# Fitting an antibody to the loops of Lectin A

How does an antibody grip a surface made mostly of loops? This site on Lectin A, from Photorhabdus laumondii subsp. laumondii, mixes exposed hydrophobic side chains with carboxylates and backbone groups. Covering the greasy parts releases water, but any polar group buried along the way needs a new partner.

Here is the target: MSDWSGSVPANAENGKSTGLILKQGDTISVVAHGWVKYGRDNVEWAAPDGPVPNNPQPSSIATLVAKIANKKFAIGNGVLHKTVPVDGELILLFNDVPGTFGDNSGEFQVEVIIESRYSPLK

And here is the starting antibody Fv: VH: QVQLVQSGAEVKKPGASVKVSCKAFGYNFLDYLVHWVRQAPGQGLEWVGWILPAIVKKRYAQKFQGRVTMTRDTSISTAYMELSRLRSDDTAVYYCARANPDDPSNYMDYWGQGTMVTVSS VL: DIQMTQSPSSVSASVGDRVTIACQASQSISSRLNWYQQRPGKAPQLLIYKASTLQSGVPSRFSGSGSGTDFTLTINSLQPEDFATYYCQQFINGVVTFGGGTKLEIK

Backbone model:
């Protein structure tokens, strides 16, 4: 059972708010799939890891990222058992050049699991 | 060292096209925008457009829509700007410059040496 | 598109002077303003990005300030190598606009 599941639209410049409030030290896992278009050309498609076939190396642009306290962290097709590095709401974003989201279409399907909450003894 | 090296000077007649190249060294060509900026003799800087090589995303200044094409060849880390239907007021030095696409200000930290394009009848 | 008005268009100054160059955007650009120096016959060089951050290797006599629509480049204790043309630049909605330039000349 995921703690959150939903769609992340490629044209949402501020990303998708999950409502999950994370604390530094929490452990999460994320899985994602689907296809988005980052333009109107038939070859301008991306998976959560980035464009196929035109992305020979990982890049933060045209990939799925997490935004927490306005800092970006790589997600791609998924991350497992990752420690949350800062407090904040988990926002999921198709990362693109600022101001250019208007040409994007489609959405990723994403599931988030909070595996543990950091709760140190006082 | 980060370096952008441009093709040599061009002399063209009105109505022709010119294609200027910009070869990138010392960084991952796919990760940065390449801007094209021109400067007519004695004039200021004028933005032409940009291309993001990794995903072939691009924007052109409205003034150049329909006359400019920006492309790249990832196998040789080279960006291109082609300007068609040239006229005498296209005479300028054409620069390429890189920018980090994640930075909201998109500052241009490294510039090519410039390519003089002269359009005369 | 956002218009960038740069003033003055030229200024004459002496070595050791303090010089201020202004740049005004037609609408708010937050702090998304960059400054460039161009010496005669050379490509532009980045001085300041995000309104106030000095690029590596830029002398501390250069500073930038401003947010919203009004921005300032200040050169304290002008040196002979600072005689050049200065441009501001914005990037909003994927579009670049340069200011018209300010030519700084020796008096």
């Amino acid at each position: 059972m995921s703690d959150w599941s939903g769609s992340v639209p490629a044209n949402a410049e501020n990303g998708k708010s999950t409502g999950l409030i994370l604390k530094q030290g929490d452990t999460i896992s994320v899985v994602a799939h689907g296809w988005v278009k980052y333009g109107r050309d038939n070859v301008e498609w991306a998976a959560p890891d980035g464009p196929v076939p035109n992305n020979p190396q990982p890049s933060s642009i045209a990939t799925l990222v997490a935004k927490i306290a306005n800092k970006k962290f790589a997600i791609g097709n998924g991350v497992l058992h990752k420690t949350v590095p800062v407090d904040g709401e988990l926002i999921l974003l198709f990362n693109d050049v600022p101001g250019t989201f208007g040409d994007n279409s489609g959405e990723f399907q994403v599931e988030v699991i909070i595996e543990s909450r950091y709760s140190p003894l006082k | 060292q980060v370096q952008l090296v441009q093709s040599g000077a061009e002399v063209k007649k009105p109505g022709a096209s010119v294609k200027v190249s910009c070869k990138a060294f010392g960084y991952n060509f796919l990760d940065y925008l390449v801007h094209w900026v021109r400067q007519a003799p004695g004039q200021g800087l004028e933005w032409v457009g940009w291309i993001l090589p990794a995903i072939v995303k691009k924007r052109y200044a409205q003034k150049f829509q329909g006359r400019v094409t920006m492309t790249r060849d990832t196998s040789i880390s080279t960006a291109y700007m082609e300007l068609s239907r040239l006229r005498s007021d296209d005479t300028a030095v054409y620069y390429c410059a890189r920018a980090n696409p994640d930075d909201p200000s998109n500052y241009m930290d490294y510039w090519g040496q410039g390519t003089m394009v002269t359009v005369s009848s | 598109d956002i218009q960038m008005t740069q003033s003055p268009s030229s200024v004459s100054a002496s070595v050791g002077d303090r010089v201020t160059i202004a740049c005004q955007a037609s609408q708010s650009i937050s702090s998304r303003l960059n400054w460039y120096q161009q010496r005669p016959g050379k490509a532009p060089q980045l001085l300041i990005y995000k309104a106030s951050t000095l690029q590596s290797g830029v002398p501390s006599r250069f500073s930038g300030s401003g947010s919203g629509t009004d921005f300032t480049l200040t050169i304290n204790s002008l040196q002979p190598e600072d005689f050049a043309t200065y441009y501001c630049q914005q990037f909003i909605n994927g579009v670049v606009t340069f200011g018209g330039g300010t030519k700084l000349e020796i008096k």

Every structure and binding effect we will discuss is a computational prediction, with no experimental measurement behind it.

Numbering runs sequentially along each chain, following no antibody scheme. Antibody residues are marked heavy or light, and unmarked residues belong to the target. Each variant is made from, and compared with, the parent sequence, meaning the best design so far.

## Heavy CDR-H2 and its neighbours

We begin with heavy L52A, which trims a leucine resting against the target's I61. The variant is predicted to bind about as well, so the parent sequence stays. Alanine has no lasting contact, but heavy I55 now reaches I61, which may compensate.

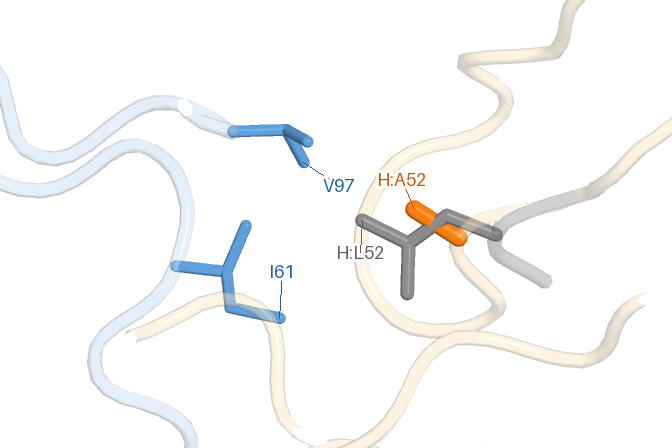
Heavy L52A near I61 and V97, with the old side chain gray, the new one orange and target residues blue. Each close-up shows one of several predicted models, with close polar atoms joined by dashes; a bond that most other predictions lack is treated as absent in the text.

Now take heavy L52W+R59Y with light F91I+G94T. Heavy L52 and light F91 cover I61 and V97, while the other two graze T100. This is expected to be a far weaker binder. No reliable pose emerges, so contacts cannot tell us why.

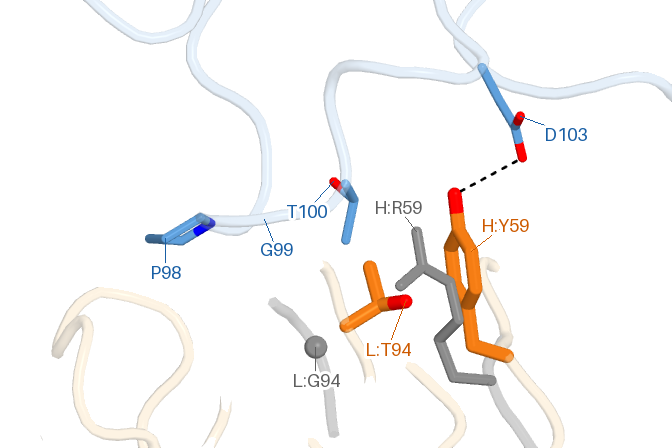
Light G94T and heavy R59Y beside P98, G99, T100 and D103.

Heavy N28Q+K57N+P101V with light G94V replaces, among others, the proline on I61 and a lysine that pairs with D96 and hydrogen-bonds to T100. Predicted binding is far worse. The pose is uncertain, though losing the positive charge beside D96 is a plausible cost.

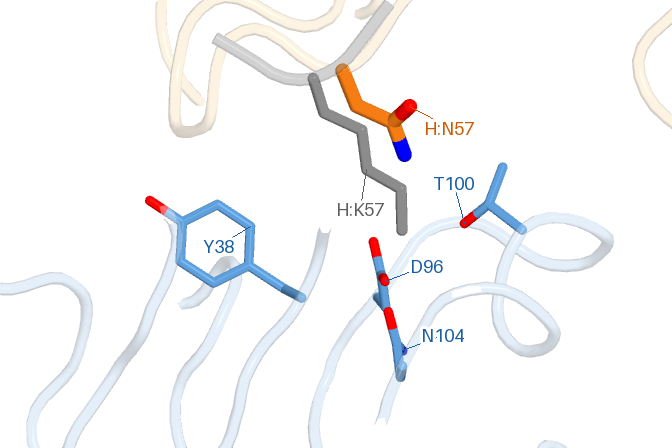
Heavy K57N with Y38, D96, T100 and N104.

Heavy K57R+P101Y+D102T with light V95T changes that lysine and proline again, plus an aspartate skimming K72 and N95 and a valine clear of the target. The variant is predicted to bind worse. With no dependable pose, the cause stays open.

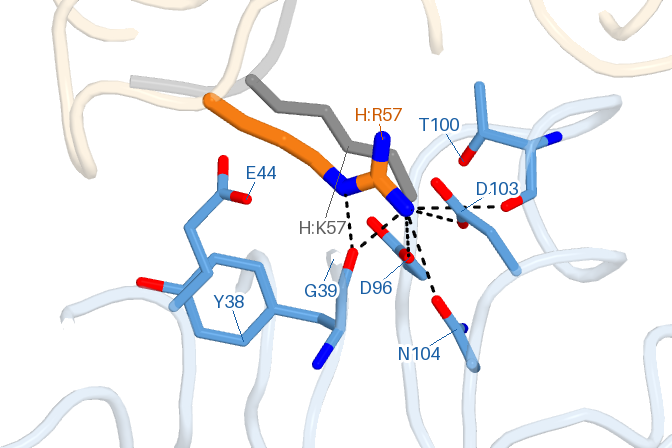
Heavy K57R among Y38, D96, T100, D103 and N104.

In heavy D31N+V56K+K57R+D102L, the lysine on D96 changes alongside three residues that only brush the target. A weaker binder is expected. Yet arginine bridges to both D96 and D103, and leucine meets I61. Heavy R59 also comes close to the target's R40, and repulsion between them may offset those gains.

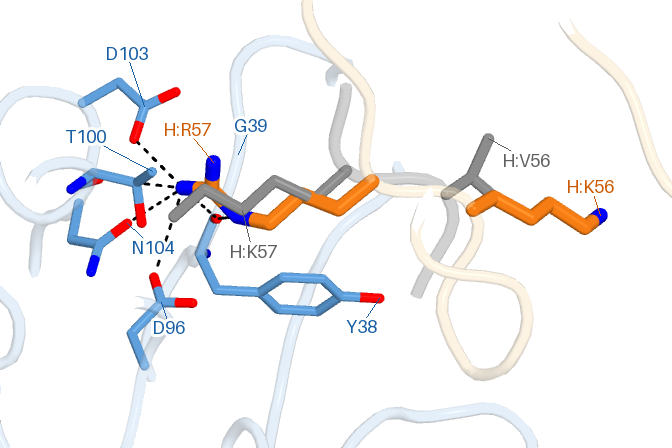
Heavy K57R+V56K with Y38, D96, D103 and N104.

## The rim and the centre of the site

Heavy N28T alters an asparagine at the fringe of Q57. Predicted binding is essentially unchanged. Threonine finds no steady partner, suggesting that this position contributes little.

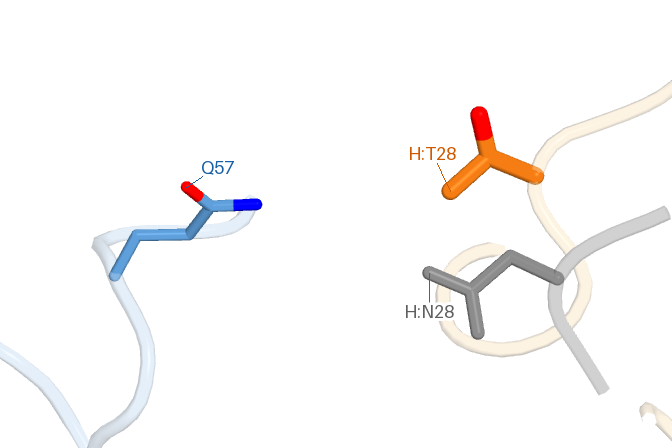
Heavy N28T beside Q57.

Heavy A54V+K57R+P101Y+D102T combines three familiar swaps, facing D96 and I61, with one at an alanine grazing the target's N54. It is predicted to bind about equally well. The antibody shifts, putting valine on S59, arginine on D96 and tyrosine across I61 and V97. Heavy I55 stops leaning on Y38 and light F91 leaves V97, so gains and losses may cancel.

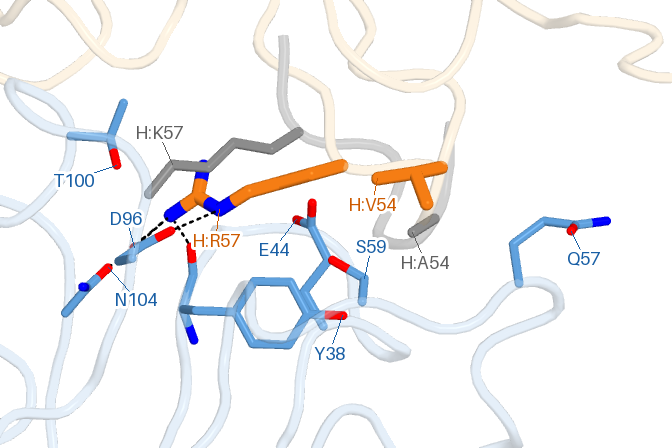
Heavy K57R+A54V with Y38, S59, D96 and N104.

Consider heavy L52Y+R59L+D102G with light G94L. Of the old residues, only the leucine on I61 makes close contact. We get a far weaker predicted binder, with no trustworthy pose. As with tryptophan earlier, a large ring at heavy 52 may crowd the site, but neither swap is tested alone.

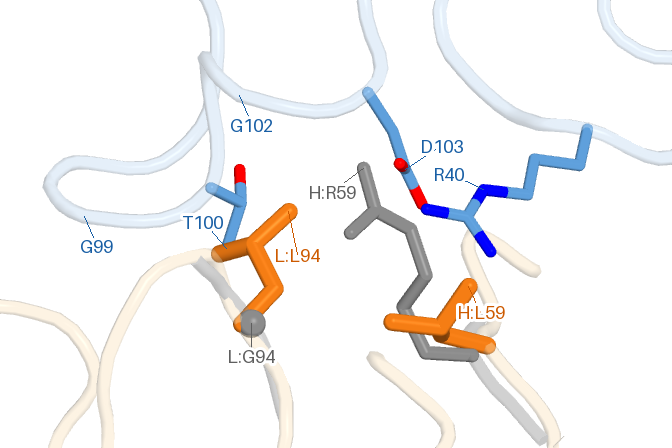
Light G94L and heavy R59L near R40, T100 and D103, with the old binder laid onto the new pose.

Heavy L30V+W50I+K57Q with light N93T replaces two peripheral residues, the tryptophan covering V97 and T100, and the lysine on D96. It is predicted to bind far worse. Its placement is unresolved, but giving up both a broad ring and a salt bridge is probably expensive.

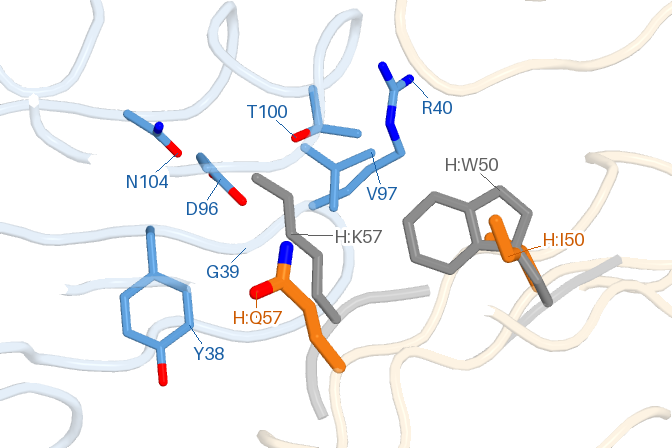
Heavy K57Q+W50I with Y38, D96, V97 and T100.

Light N93L, on its own, changes an asparagine that just reaches G99. The variant is expected to be a weaker binder. Leucine touches G99 just as faintly, and heavy D31 even gains hydrogen bonds to S60, so the contacts leave this result unexplained.

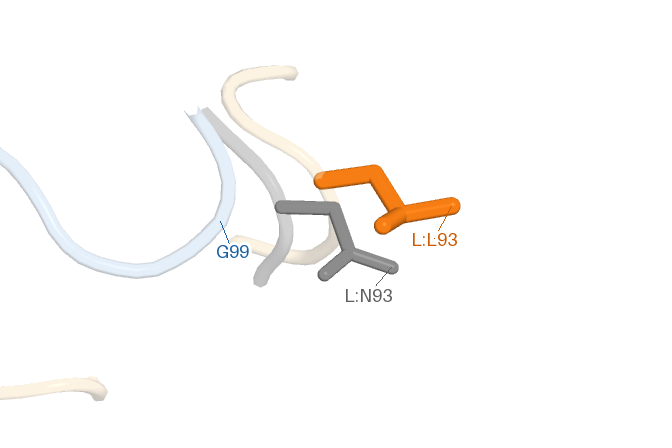
Light N93L beside G99.

Heavy N28T+L52A+N100D+P101A shrinks both the leucine and the proline on I61, and changes two asparagines with little or no contact. Predicted binding holds roughly level. Both alanines merely skim the target, while heavy I55 takes up I61 and heavy P104 meets P98. Neighbours seem able to share this hydrophobic patch.

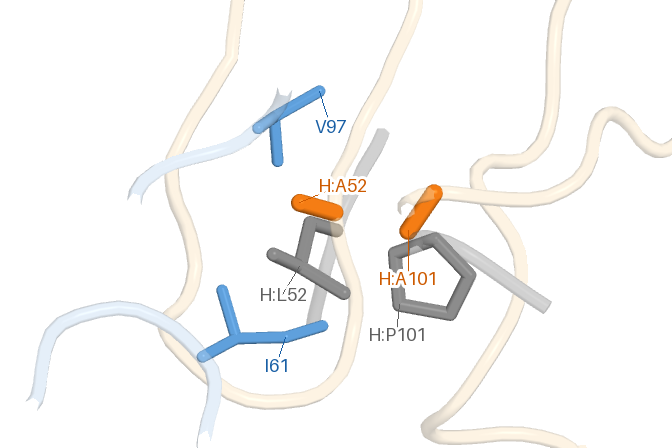
Heavy P101A+L52A near I61 and V97.

## The tip of heavy CDR-H2

Next comes heavy N28Y+A54N+I55H with light F91L. Heavy I55 nestles against Y38, P51 and A62, its backbone bonded to Y38, and light F91 lies on V97. The variant is predicted to bind worse. In a shifted pose, the new asparagine bonds to S59 and leucine meets G99, but histidine holds nothing steadily. Vacating the isoleucine's niche may be the cost.

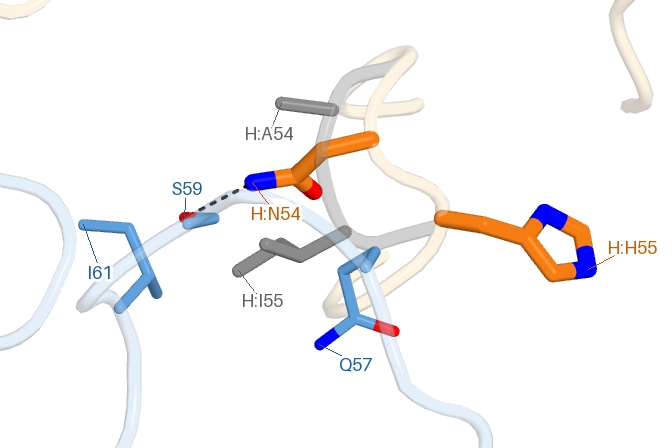
Heavy I55H+A54N near Q57, S59 and I61, with the old binder laid onto the new pose.

Heavy A54T+I55F+K57H with light G94S changes that same isoleucine, the lysine on D96 and two small, loosely engaged residues. The expectation is a weaker binder. Phenylalanine occupies the niche and serine bonds to G99 backbone to backbone, but histidine offers D96 a hydrogen bond without a salt bridge. That, with packing lost by heavy P101 and light F91, may outweigh the gains.

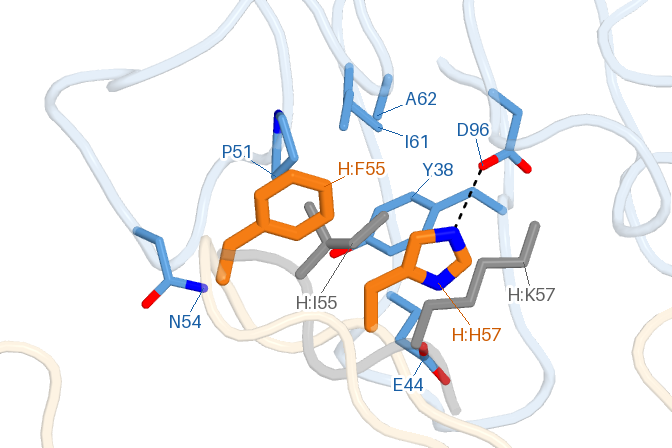
Heavy I55F+K57H with Y38, P51, A62 and D96.

Heavy A54Y+I55W+R59Q with light N93H again replaces the isoleucine on Y38, along with residues brushing the target's N54, T100 and G99. It is predicted to bind far worse. No clear pose forms, so crowding by adjacent rings is only a guess.

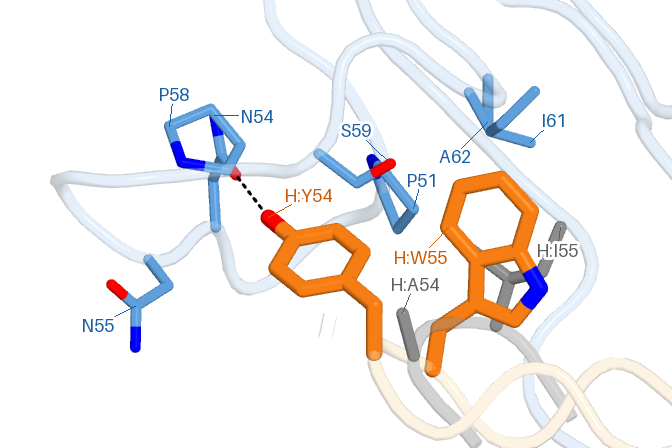
Heavy I55W+A54Y near P51, P58, I61 and A62.

What about heavy A54Y alone, where alanine scarcely reaches the target's N54? This is predicted to bind better, and it becomes the parent sequence. Tyrosine lies against P51, Q57 and P58 and hydrogen-bonds to Q57. Aromatic rings pair well with prolines, which likely helps. The previous loss therefore seems to involve the accompanying swaps.

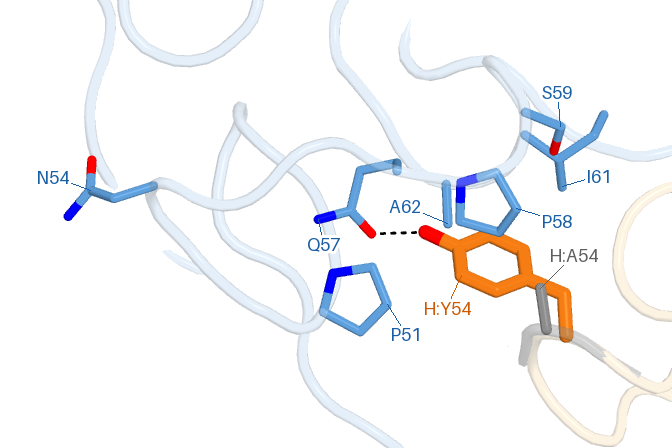
Heavy A54Y with P51, Q57 and P58.

## Heavy CDR-H3 and the surface around I61

Heavy L30D+Y54V+P101Y+D102T replaces that tyrosine, a leucine now on P58, the proline on I61, and an aspartate now bonded to K72 and N95. A weaker binder is predicted. The pose moves, and although heavy Y101 covers I61 and V97, valine keeps only P58 and heavy W50 leaves V97. The loss probably has several sources.

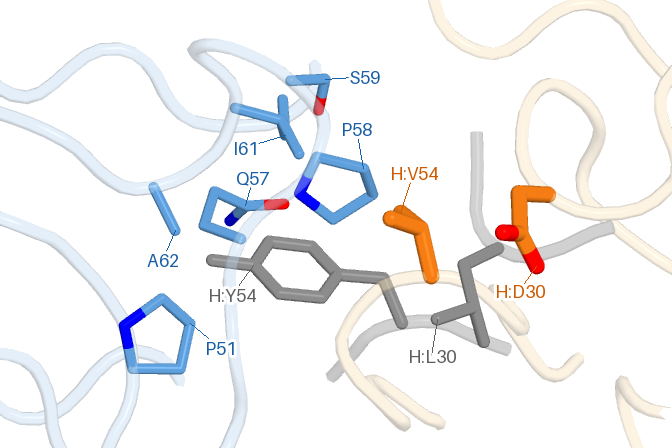
Heavy Y54V+L30D near P51, Q57 and P58.

Heavy Y54A+V56G+D102L with light N93S removes the tyrosine from its prolines and the aspartate from K72 and N95, and alters two marginal residues. Binding is predicted to stay about the same, and the parent sequence is kept. Leucine settles against I61, perhaps making up for the missing ring.

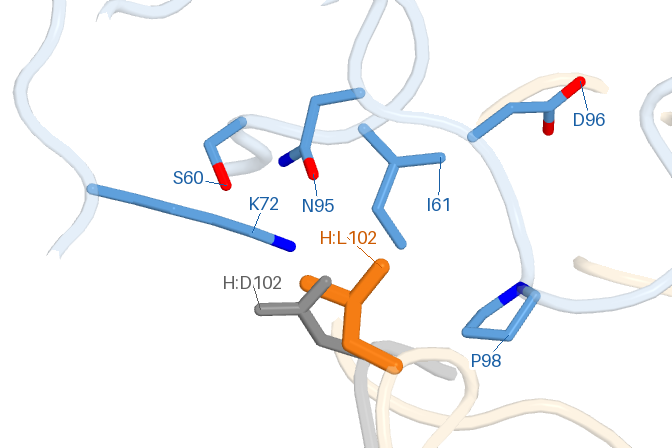
Heavy D102L with I61, K72 and N95.

Heavy P101A+D102L with light F91Y+N93S changes the proline on I61, the aspartate on K72 and N95, the phenylalanine on V97 and the asparagine near G99. This is expected to be a stronger binder, and all four swaps enter the parent sequence. Leucine lies against I61 and N95, while the new tyrosine hydrogen-bonds to the backbone of P98. Alanine and serine touch only lightly. Hydrophobic cover plus a satisfied backbone group could explain the gain, though no single swap can claim it.

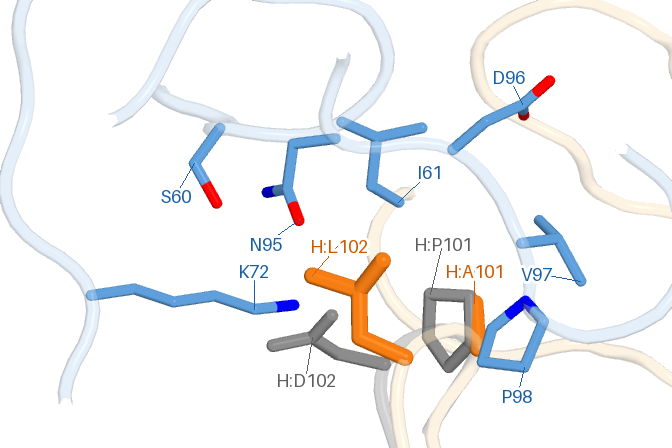
Heavy D102L+P101A with I61, N95, V97 and P98.

Now take heavy L52A+Y54A+V56G with light R32I. The leucine sits on I61, the tyrosine now rests on P51, N55, S59 and I61, and the other two lack stable contacts. The variant is predicted to bind slightly better and becomes the parent sequence. Heavy A52 grazes V97, and the backbone of heavy A54 bonds to N55. Heavy I55 gains a backbone bond to Y38 and contact with I61 and A62, so smaller neighbours may let it seat more closely.

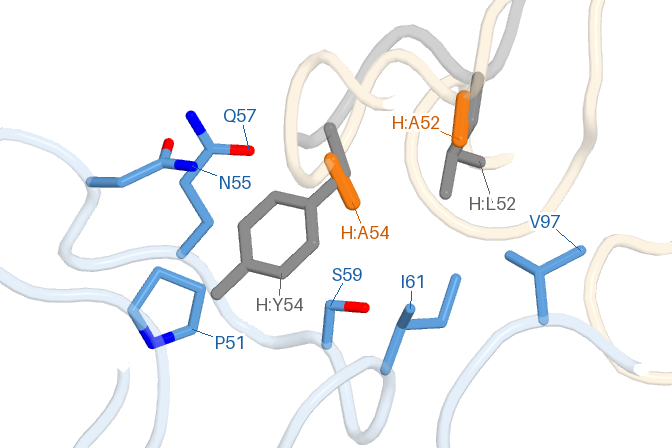
Heavy Y54A+L52A near P51, N55, I61 and V97.

## The whole interface

That last variant is the best overall, and it is predicted to bind far better than the start. It carries heavy L52A+V56G+P101A+D102L and light R32I+F91Y+N93S, with heavy 54 back at alanine.

Here is its sequence: VH: QVQLVQSGAEVKKPGASVKVSCKAFGYNFLDYLVHWVRQAPGQGLEWVGWIAPAIGKKRYAQKFQGRVTMTRDTSISTAYMELSRLRSDDTAVYYCARANALDPSNYMDYWGQGTMVTVSS VL: DIQMTQSPSSVSASVGDRVTIACQASQSISSILNWYQQRPGKAPQLLIYKASTLQSGVPSRFSGSGSGTDFTLTINSLQPEDFATYYCQQYISGVVTFGGGTKLEIK

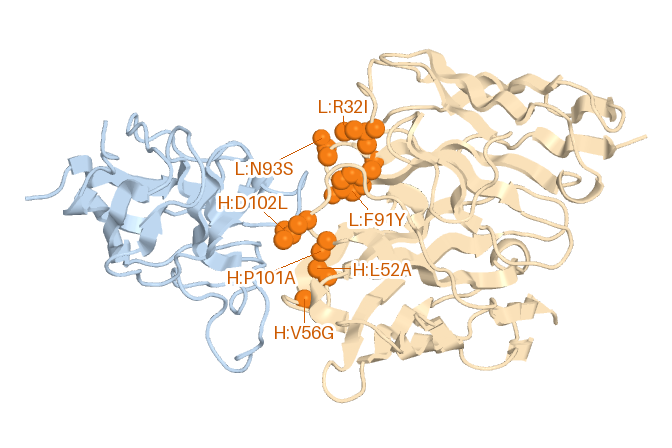
The final complex, with the target pale blue, the binder pale orange and side chains that differ from the start as orange spheres.

So what does this target want? The predictions favor a positive side chain beside D96. In the confidently modelled final interface, heavy K57 makes that salt bridge and hydrogen-bonds to Y38, T100 and N104, while heavy R59 pairs with D103.

Around those charges, they favor hydrophobic cover: tryptophan at heavy 50 over V97 and T100, isoleucine at heavy 55 among Y38, P51, I61 and A62, and, in suitable company, leucine at heavy 102 on I61 and N95. Heavy P104 and light Y91 both rest on P98, the tyrosine also bonding to its backbone. Heavy 54 depends on context, since tyrosine helps alone but alanine serves when its neighbours also shrink.

The predictions discourage large rings at heavy 52 or 55, losing the charge at heavy 57, and replacing light G94, although that evidence comes entirely from combined swaps. Leucine at light 93 is disfavored even by itself. Above all, they favor keeping the central lysine, tryptophan and isoleucine seated, and adding contacts only where those three can stay in place.